The target is the ESX secretion-associated protein EspG from Pseudonocardiaceae.

Target sequence: MKVELSVHTLYRLLETQNLGEPHTVFTGGERYYSPRFKQENDAQFRRELERAKIVTQRGIDPDFLDLVQVVQRAGTEYYGWLRDAEGPYTVLTATAGRLGVLAERIGDQVTFERIDAARALESFVYRLPNVPPARGEAISVRMADLTPAKPDGYGRRSAAPPQARKLDELMKQPRVGGAKLYTAKRDQRGRRLRAAEWITAIDLQAGRWAIYKTGRGETSVMAVPGSAQFIGKRLRELHETID

Starting nanobody, numbered sequentially along the chain: QVQLQESGGGLVQAGGSLRLSCAASGNTFSIWVEGWYRQAPGKERELVASIAWFDIIHYADSVKGRFTISRDNAKNTVYLQMNSLKPEDTAVYYCAASRSLRVLLQGPSEANFDYWGQGTQVTVSS

In silico complex, binder last:
């Protein structure tokens, strides 16, 4: 089963089924309708559901509603904002028990498909742009050593440590893609908790770098070659940090 | 070096609309975040909206639902579409950009923005 809905129709569906707010990667579907046009808007909503082939004689397809409920009440999520040569998109993989879902947004359209819950992280990482890892050694820079955002205005430069200069020059190169990647879970009382940290993937001509923070007191920024394996391992580690 | 040029300010009646533009030139590949700030007389400069390279957008609560930030990468231009304008929106609006990776890791703040435009006046009459 693969279903495609507009973000507006998704918003209306969640509202009418009393399923809560859309996931943050699928927001923007709320619209104002004057009461004069309510009947037309309701008819268009029903037609889109029918076009998506999720309307049965008994109402909305219960198998599809199960997928939507997994998204809305997931025990585990991996999600992100991404960009490739064709433009921006978002991806979510989510699980509840043995049910898994992959949802992807391009523009105003969201697709939903069932996946193996045990492979939710692997399925998520597979949706990253098809870019090989960069070649090179890991770069480690203490947060205190990052270049200030505001220049001093005199053309004078503060000396930066070599690793900080290396990272800065690397990140000035033209970008061909990237991602900002998160994980969350729900505790036994149903409270959603996001990992405090995330991973940024930056795709340069020469390949992908994974960028993230480490440490608690003396925080460092890491930039490492961004293989699918490394990013998957890092996301699993972040997920394990959630109480 | 990055230079920022604002345009599109002016006088408008309450309930009206304006579209601000910010054209960037120079080494635009180094930009991670662009944003719009505003400063009313006697007040501190405040963030109105920002857009990151990944199209992650933030709005101040006071403008959410009324203002829209967008980017045209081909023109290196960021826009602020301002609808349903109120007298309280009267301010000088500044375009800002950051080249600092710190902004992406810790969130944006005025201290982290490297480059600022000259500002454009927006006046909303009641």

All structures and outcomes here are computed, and none has been checked by experiment.

What does I31Q do in the binder's CDR1, where Ile31 hydrogen-bonds through its backbone to the target's Arg175? The design is predicted to bind more weakly than the start. Gln31 keeps that bond, and the binder's Arg99 gains one to the backbone of the target's Lys172. However, the binder's Phe29 loses its bond to Arg175, and its Trp32 leaves the target's Met171 and Arg175, suggesting that the neighboring loop is unsettled.

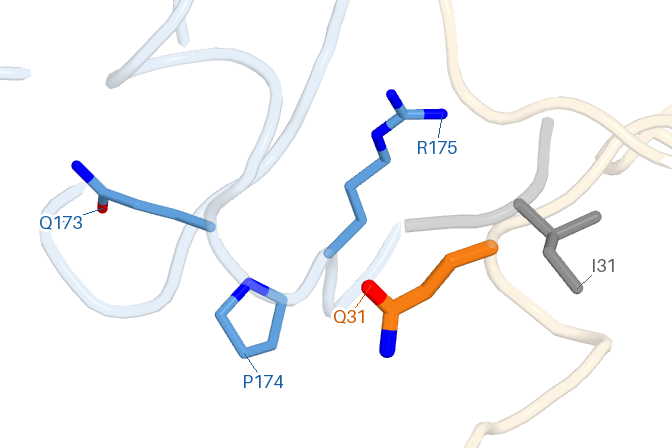
I31Q near the target's Pro174 and Arg175, with the old binder overlaid on the new pose, the old side chain gray, the new one orange and target residues blue. The close-ups each come from a single predicted structure, whose polar contacts are dashed; only those that persist from model to model count as bonds in the text.

How does W53R fare in CDR2, where Trp53 lies against the target's Arg83, Arg175, Gly177 and Gly178? It comes out far behind in the prediction, with no reliable binding arrangement. A flat ring suits the surface over glycines, whereas arginine probably covers it poorly and brings positive charge between two target arginines.

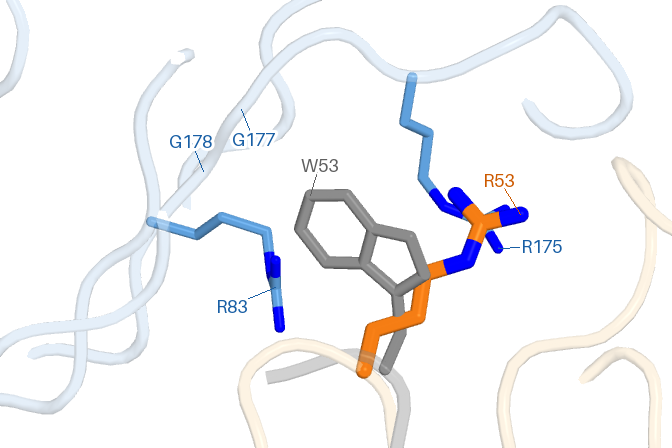
W53R overlaid on the earlier pose, with the target's Arg83, Arg175, Gly177 and Gly178.

What about F113V, at a CDR3 residue with no lasting target contact? It is predicted to be tolerated, with no real gain, so the starting design remains the running best. Val113 also stays off the target, which may explain why losing the ring matters little.

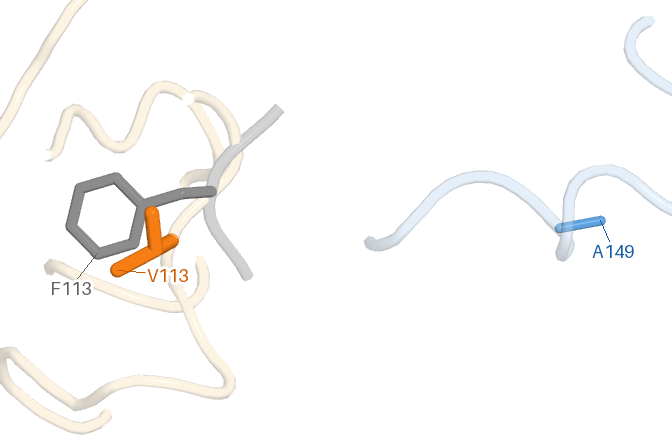
F113V with the target's Ala149.

What follows from S100M, at a CDR3 serine that has no consistent partner on the target? The mutation is predicted to be highly damaging, and the binder finds no convincing placement. Methionine is much longer than serine and may crowd the loop or the nearby target surface.

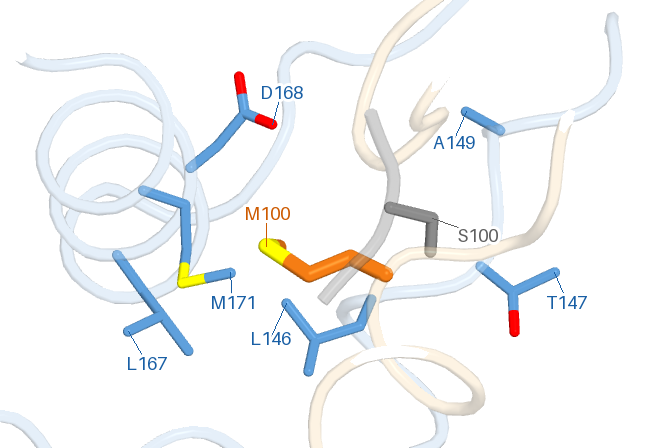
S100M with the target's Leu146, Ala149, Leu167 and Met171.

How does the binder respond to W32I in CDR1, where Trp32 touches the target's Met171, Arg175 and Ile202? The change is computed to be unfavorable. The binder sits differently, and Ile32 meets Met171 and Arg175 but not Ile202. Isoleucine is hydrophobic too, but apparently lacks the reach to span this patch.

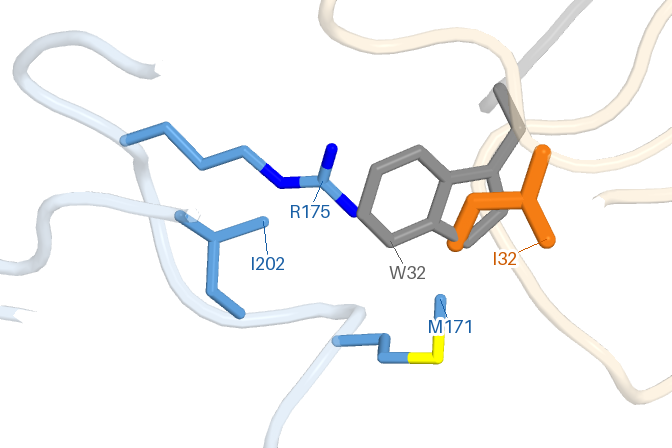
W32I with the target's Met171, Arg175 and Ile202.

What happens with S98Q, where the CDR3 serine makes no steady contact with the target? This design comes out behind in the prediction. Gln98 finds no partner either, yet the binder adopts a different pose. Contacts do not explain the result, though the larger side chain might reshape the loop.

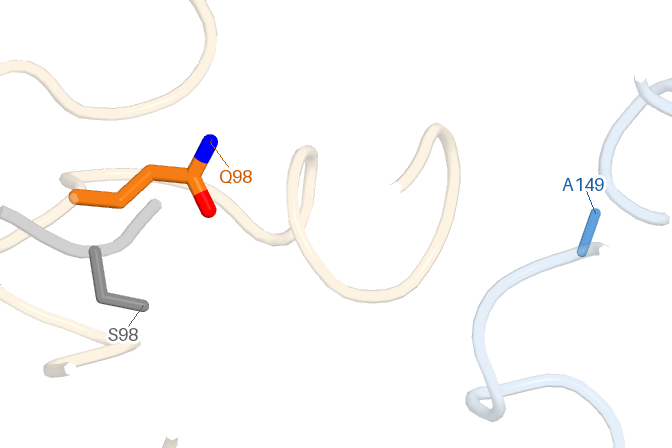
S98Q with the target's Ala149.

What is the effect of D55G in CDR2, where Asp55 forms a salt bridge with the target's Arg83 and rests against its Pro88? The design is predicted to bind more tightly and becomes the running best, so Gly55 is carried forward. The glycine only grazes the target's Trp81, while the binder's Phe29 gains contact with the target's Gln173. Glycine may let the turn relax, and an exposed salt bridge can be worth little once the cost of shedding water is paid.

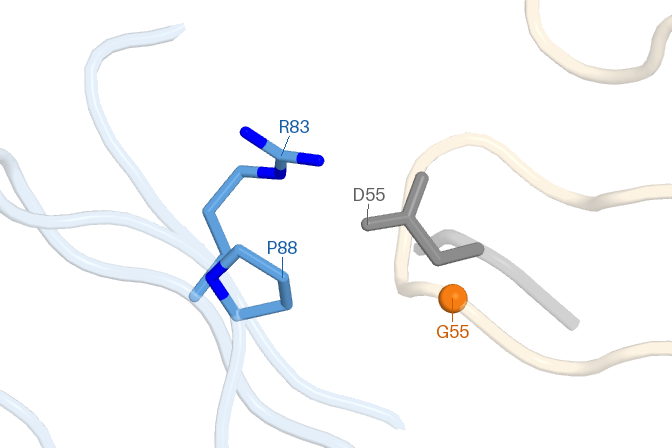
D55G with the target's Arg83 and Pro88.

Where does Q106L lead, given that Gln106 in CDR3 has no regular contact with the target? It comes out about level with the running best in the prediction and is not kept. Leu106 reaches the target's Met143, but this hydrophobic contact seems to add little.

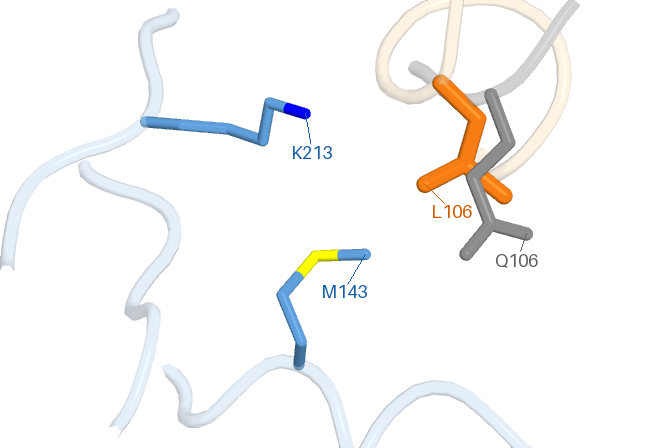
Q106L with the target's Met143 and Lys213.

How does I56F play out in CDR2, where Ile56 sits against the target's Trp81 and Lys180? It is predicted to be tolerated, leaving the running best unchanged. Phe56 touches Trp81 but not Lys180, and the binder's Phe54 loses the target's Gly178, Ala179 and Thr200. The binder's Leu104 and Leu105 gain backbone hydrogen bonds to the target's Trp198 and Lys213, respectively, so gains and losses may cancel.

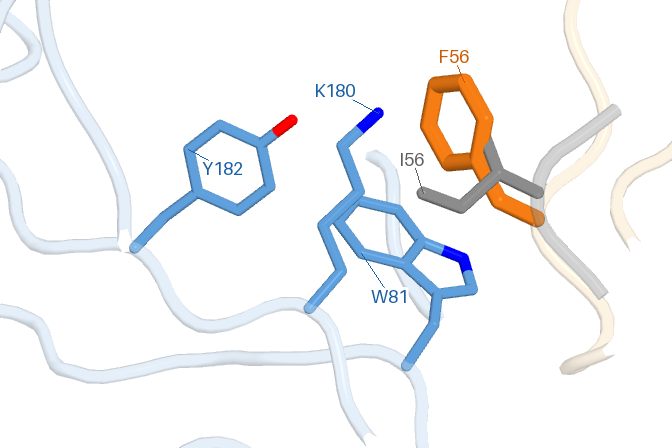
I56F with the target's Trp81, Lys180 and Tyr182.

What does I31E make of the CDR1 position whose backbone bonds to the target's Arg175? Predicted binding is about the same, and Ile31 stays. The pose shifts, with Glu31 touching the target's Pro174 and Arg175 and hydrogen-bonding to the latter's backbone. The binder's Phe54 and Arg99 gain contacts, but its Phe29 loses its hold on the target's Gln173, Pro174 and Arg175. As with glutamine here, Phe29 is disturbed, though this time the new contacts may compensate.

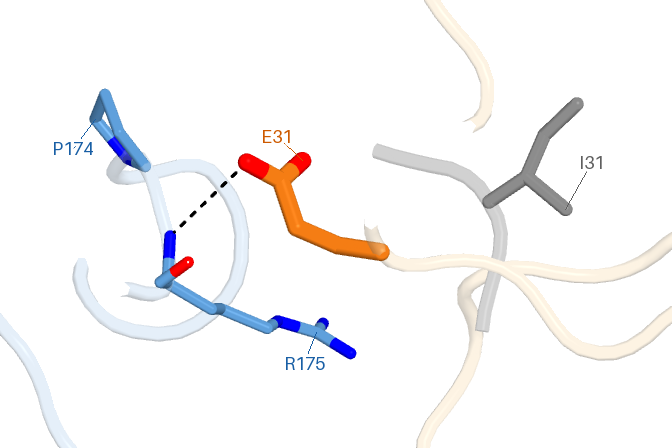
I31E with the target's Pro174 and Arg175, the old binder overlaid on the new pose.

What comes of L104G in CDR3, where the backbone of Leu104 hydrogen-bonds to the target's Lys180? It is computed to be strongly unfavorable, and no dependable pose emerges. Glycine could make the same backbone bond, so the likelier cause is a loop left too flexible or poorly supported without the leucine.

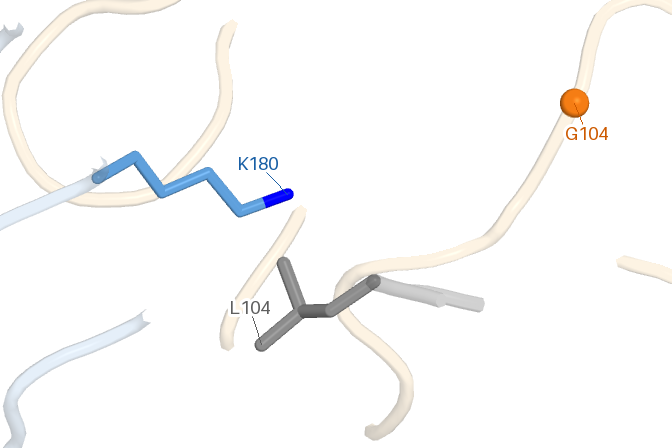
L104G overlaid on the earlier pose, with the target's Lys180.

How does F54H affect CDR2, where Phe54 covers the target's Gly178, Ala179, Lys180, Thr200 and Ile202? The design is predicted to bind more weakly. His54 retains only the contact with Lys180. Its smaller, more polar ring is probably a poorer match for this largely nonpolar stretch of strands.

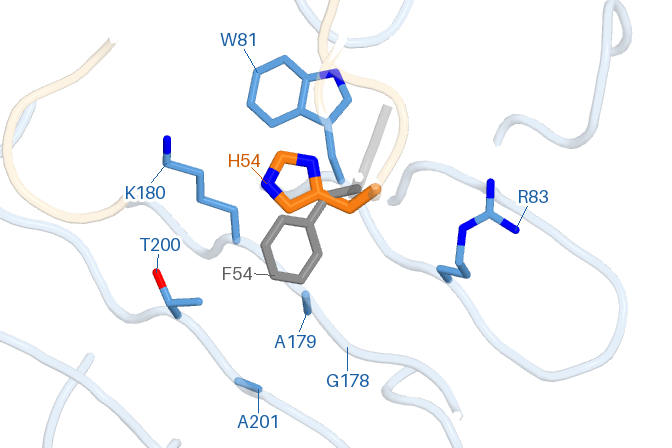
F54H with the target's Gly178, Ala179, Lys180 and Thr200.

What does I56E bring to the CDR2 site where isoleucine touches the target's Trp81 and Lys180? It comes out far ahead in the prediction, and Glu56 joins Gly55 in the new running best. The glutamate keeps both contacts, forms a salt bridge with Lys180, and touches and hydrogen-bonds to the target's Tyr182. Nearby contacts shuffle, including a new one between the binder's Phe54 and the target's Trp81. Glutamate likely succeeds because its carbon stem preserves the packing while its carboxylate satisfies polar groups that neither isoleucine nor phenylalanine could.

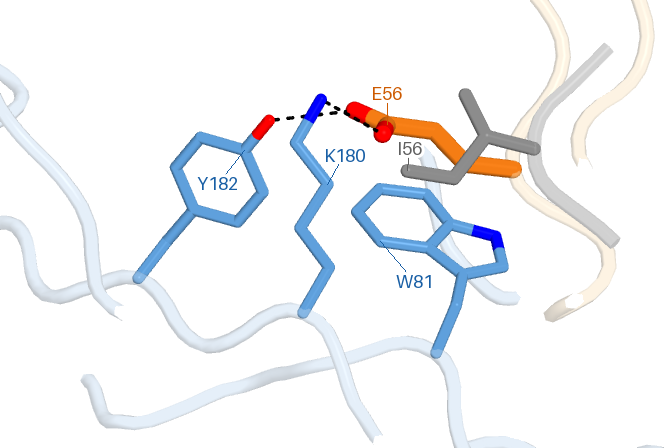
I56E with the target's Trp81, Lys180 and Tyr182.

What is the result of S30R in CDR1, where Ser30 just brushes the target's Arg175? The mutation is computed to be neutral and is not carried forward. Arg30 lies against the target's Lys172, while the binder's Ser100 loses contact with the target's Ala149 and its Arg102 loses a bond to the target's Thr147 backbone. Placing arginine beside a lysine seems to offer no net benefit.

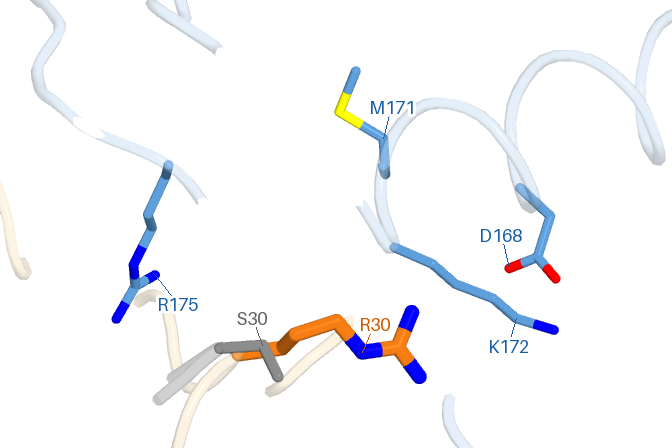
S30R with the target's Lys172 and Arg175.

How does L105Q fare in CDR3, where Leu105 nestles among the target's Met143, Tyr212, Lys213 and Val221 and bonds through its backbone to Lys213? The design is predicted to bind far more weakly, with no well-defined complex. The leucine appears to be a hydrophobic anchor, and burying a polar amide in its place would be costly.

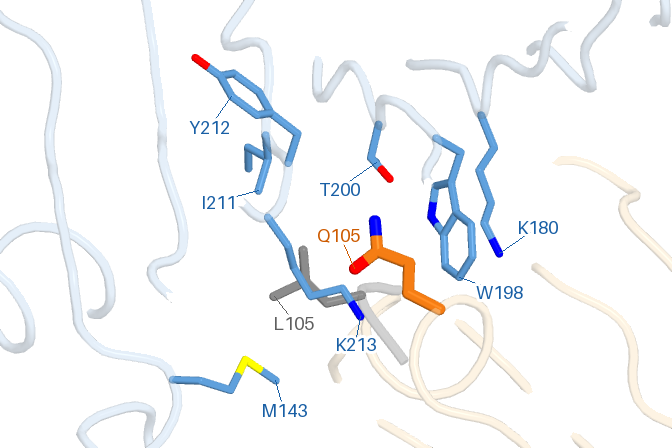
L105Q overlaid on the earlier pose, with the target's Met143, Tyr212 and Lys213.

What happens with S100K, now that Ser100 in CDR3 touches the target's Ala149? The mutation is predicted to be severely damaging, leaving no trustworthy pose. Uncharged methionine also did badly here, so size is a more likely common cause than charge.

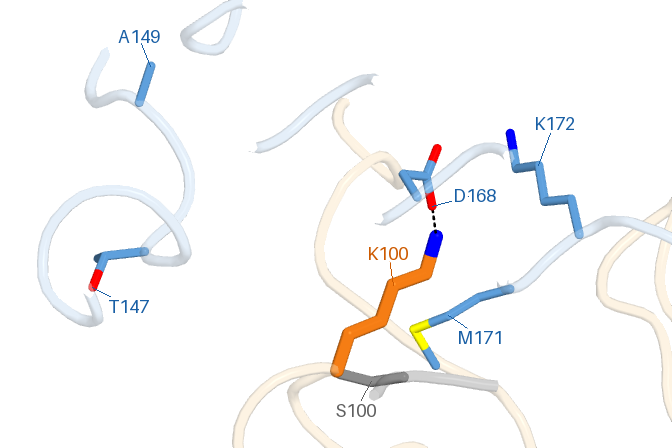
S100K with the target's Thr147, Ala149, Asp168 and Lys172.

The best design overall carries D55G+I56E. It is predicted to bind far more tightly than the start, with a confidently modelled interface.

Final sequence: QVQLQESGGGLVQAGGSLRLSCAASGNTFSIWVEGWYRQAPGKERELVASIAWFGEIHYADSVKGRFTISRDNAKNTVYLQMNSLKPEDTAVYYCAASRSLRVLLQGPSEANFDYWGQGTQVTVSS

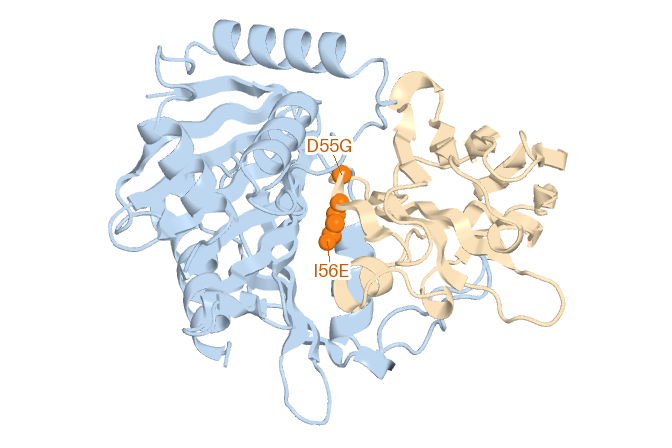
The final complex, with the target pale blue, the binder pale orange and the changed side chains as orange spheres.

The predictions favor a binder that covers this target's strands with large aromatic rings: Trp32 against the target's Arg175 and Ile202, Trp53 over its Arg83 and Gly177, and Phe54 across its Gly178 to Lys180. Beside these, they favor glycine at binder position 55 and glutamate at 56, paired with the target's Lys180 and Tyr182.

In CDR3, they favor leucine at 104, hydrophobic Leu105 against the target's Met143 and Val221, and small serines at 98 and 100. The binder's Leu101 and Arg102 also contact the target around Met171 and Met143, respectively, though neither was varied. The backbone bonds from binder positions 29 and 31 to the target's Arg175 look worth preserving, while positions 30, 106 and 113 accept the substitutions tried without gain.

The changes to avoid, according to the predictions, are smaller or more polar replacements for the aromatic and leucine anchors, positive charge at 53, glutamine at 31, glycine at 104, and long side chains at 98 or 100.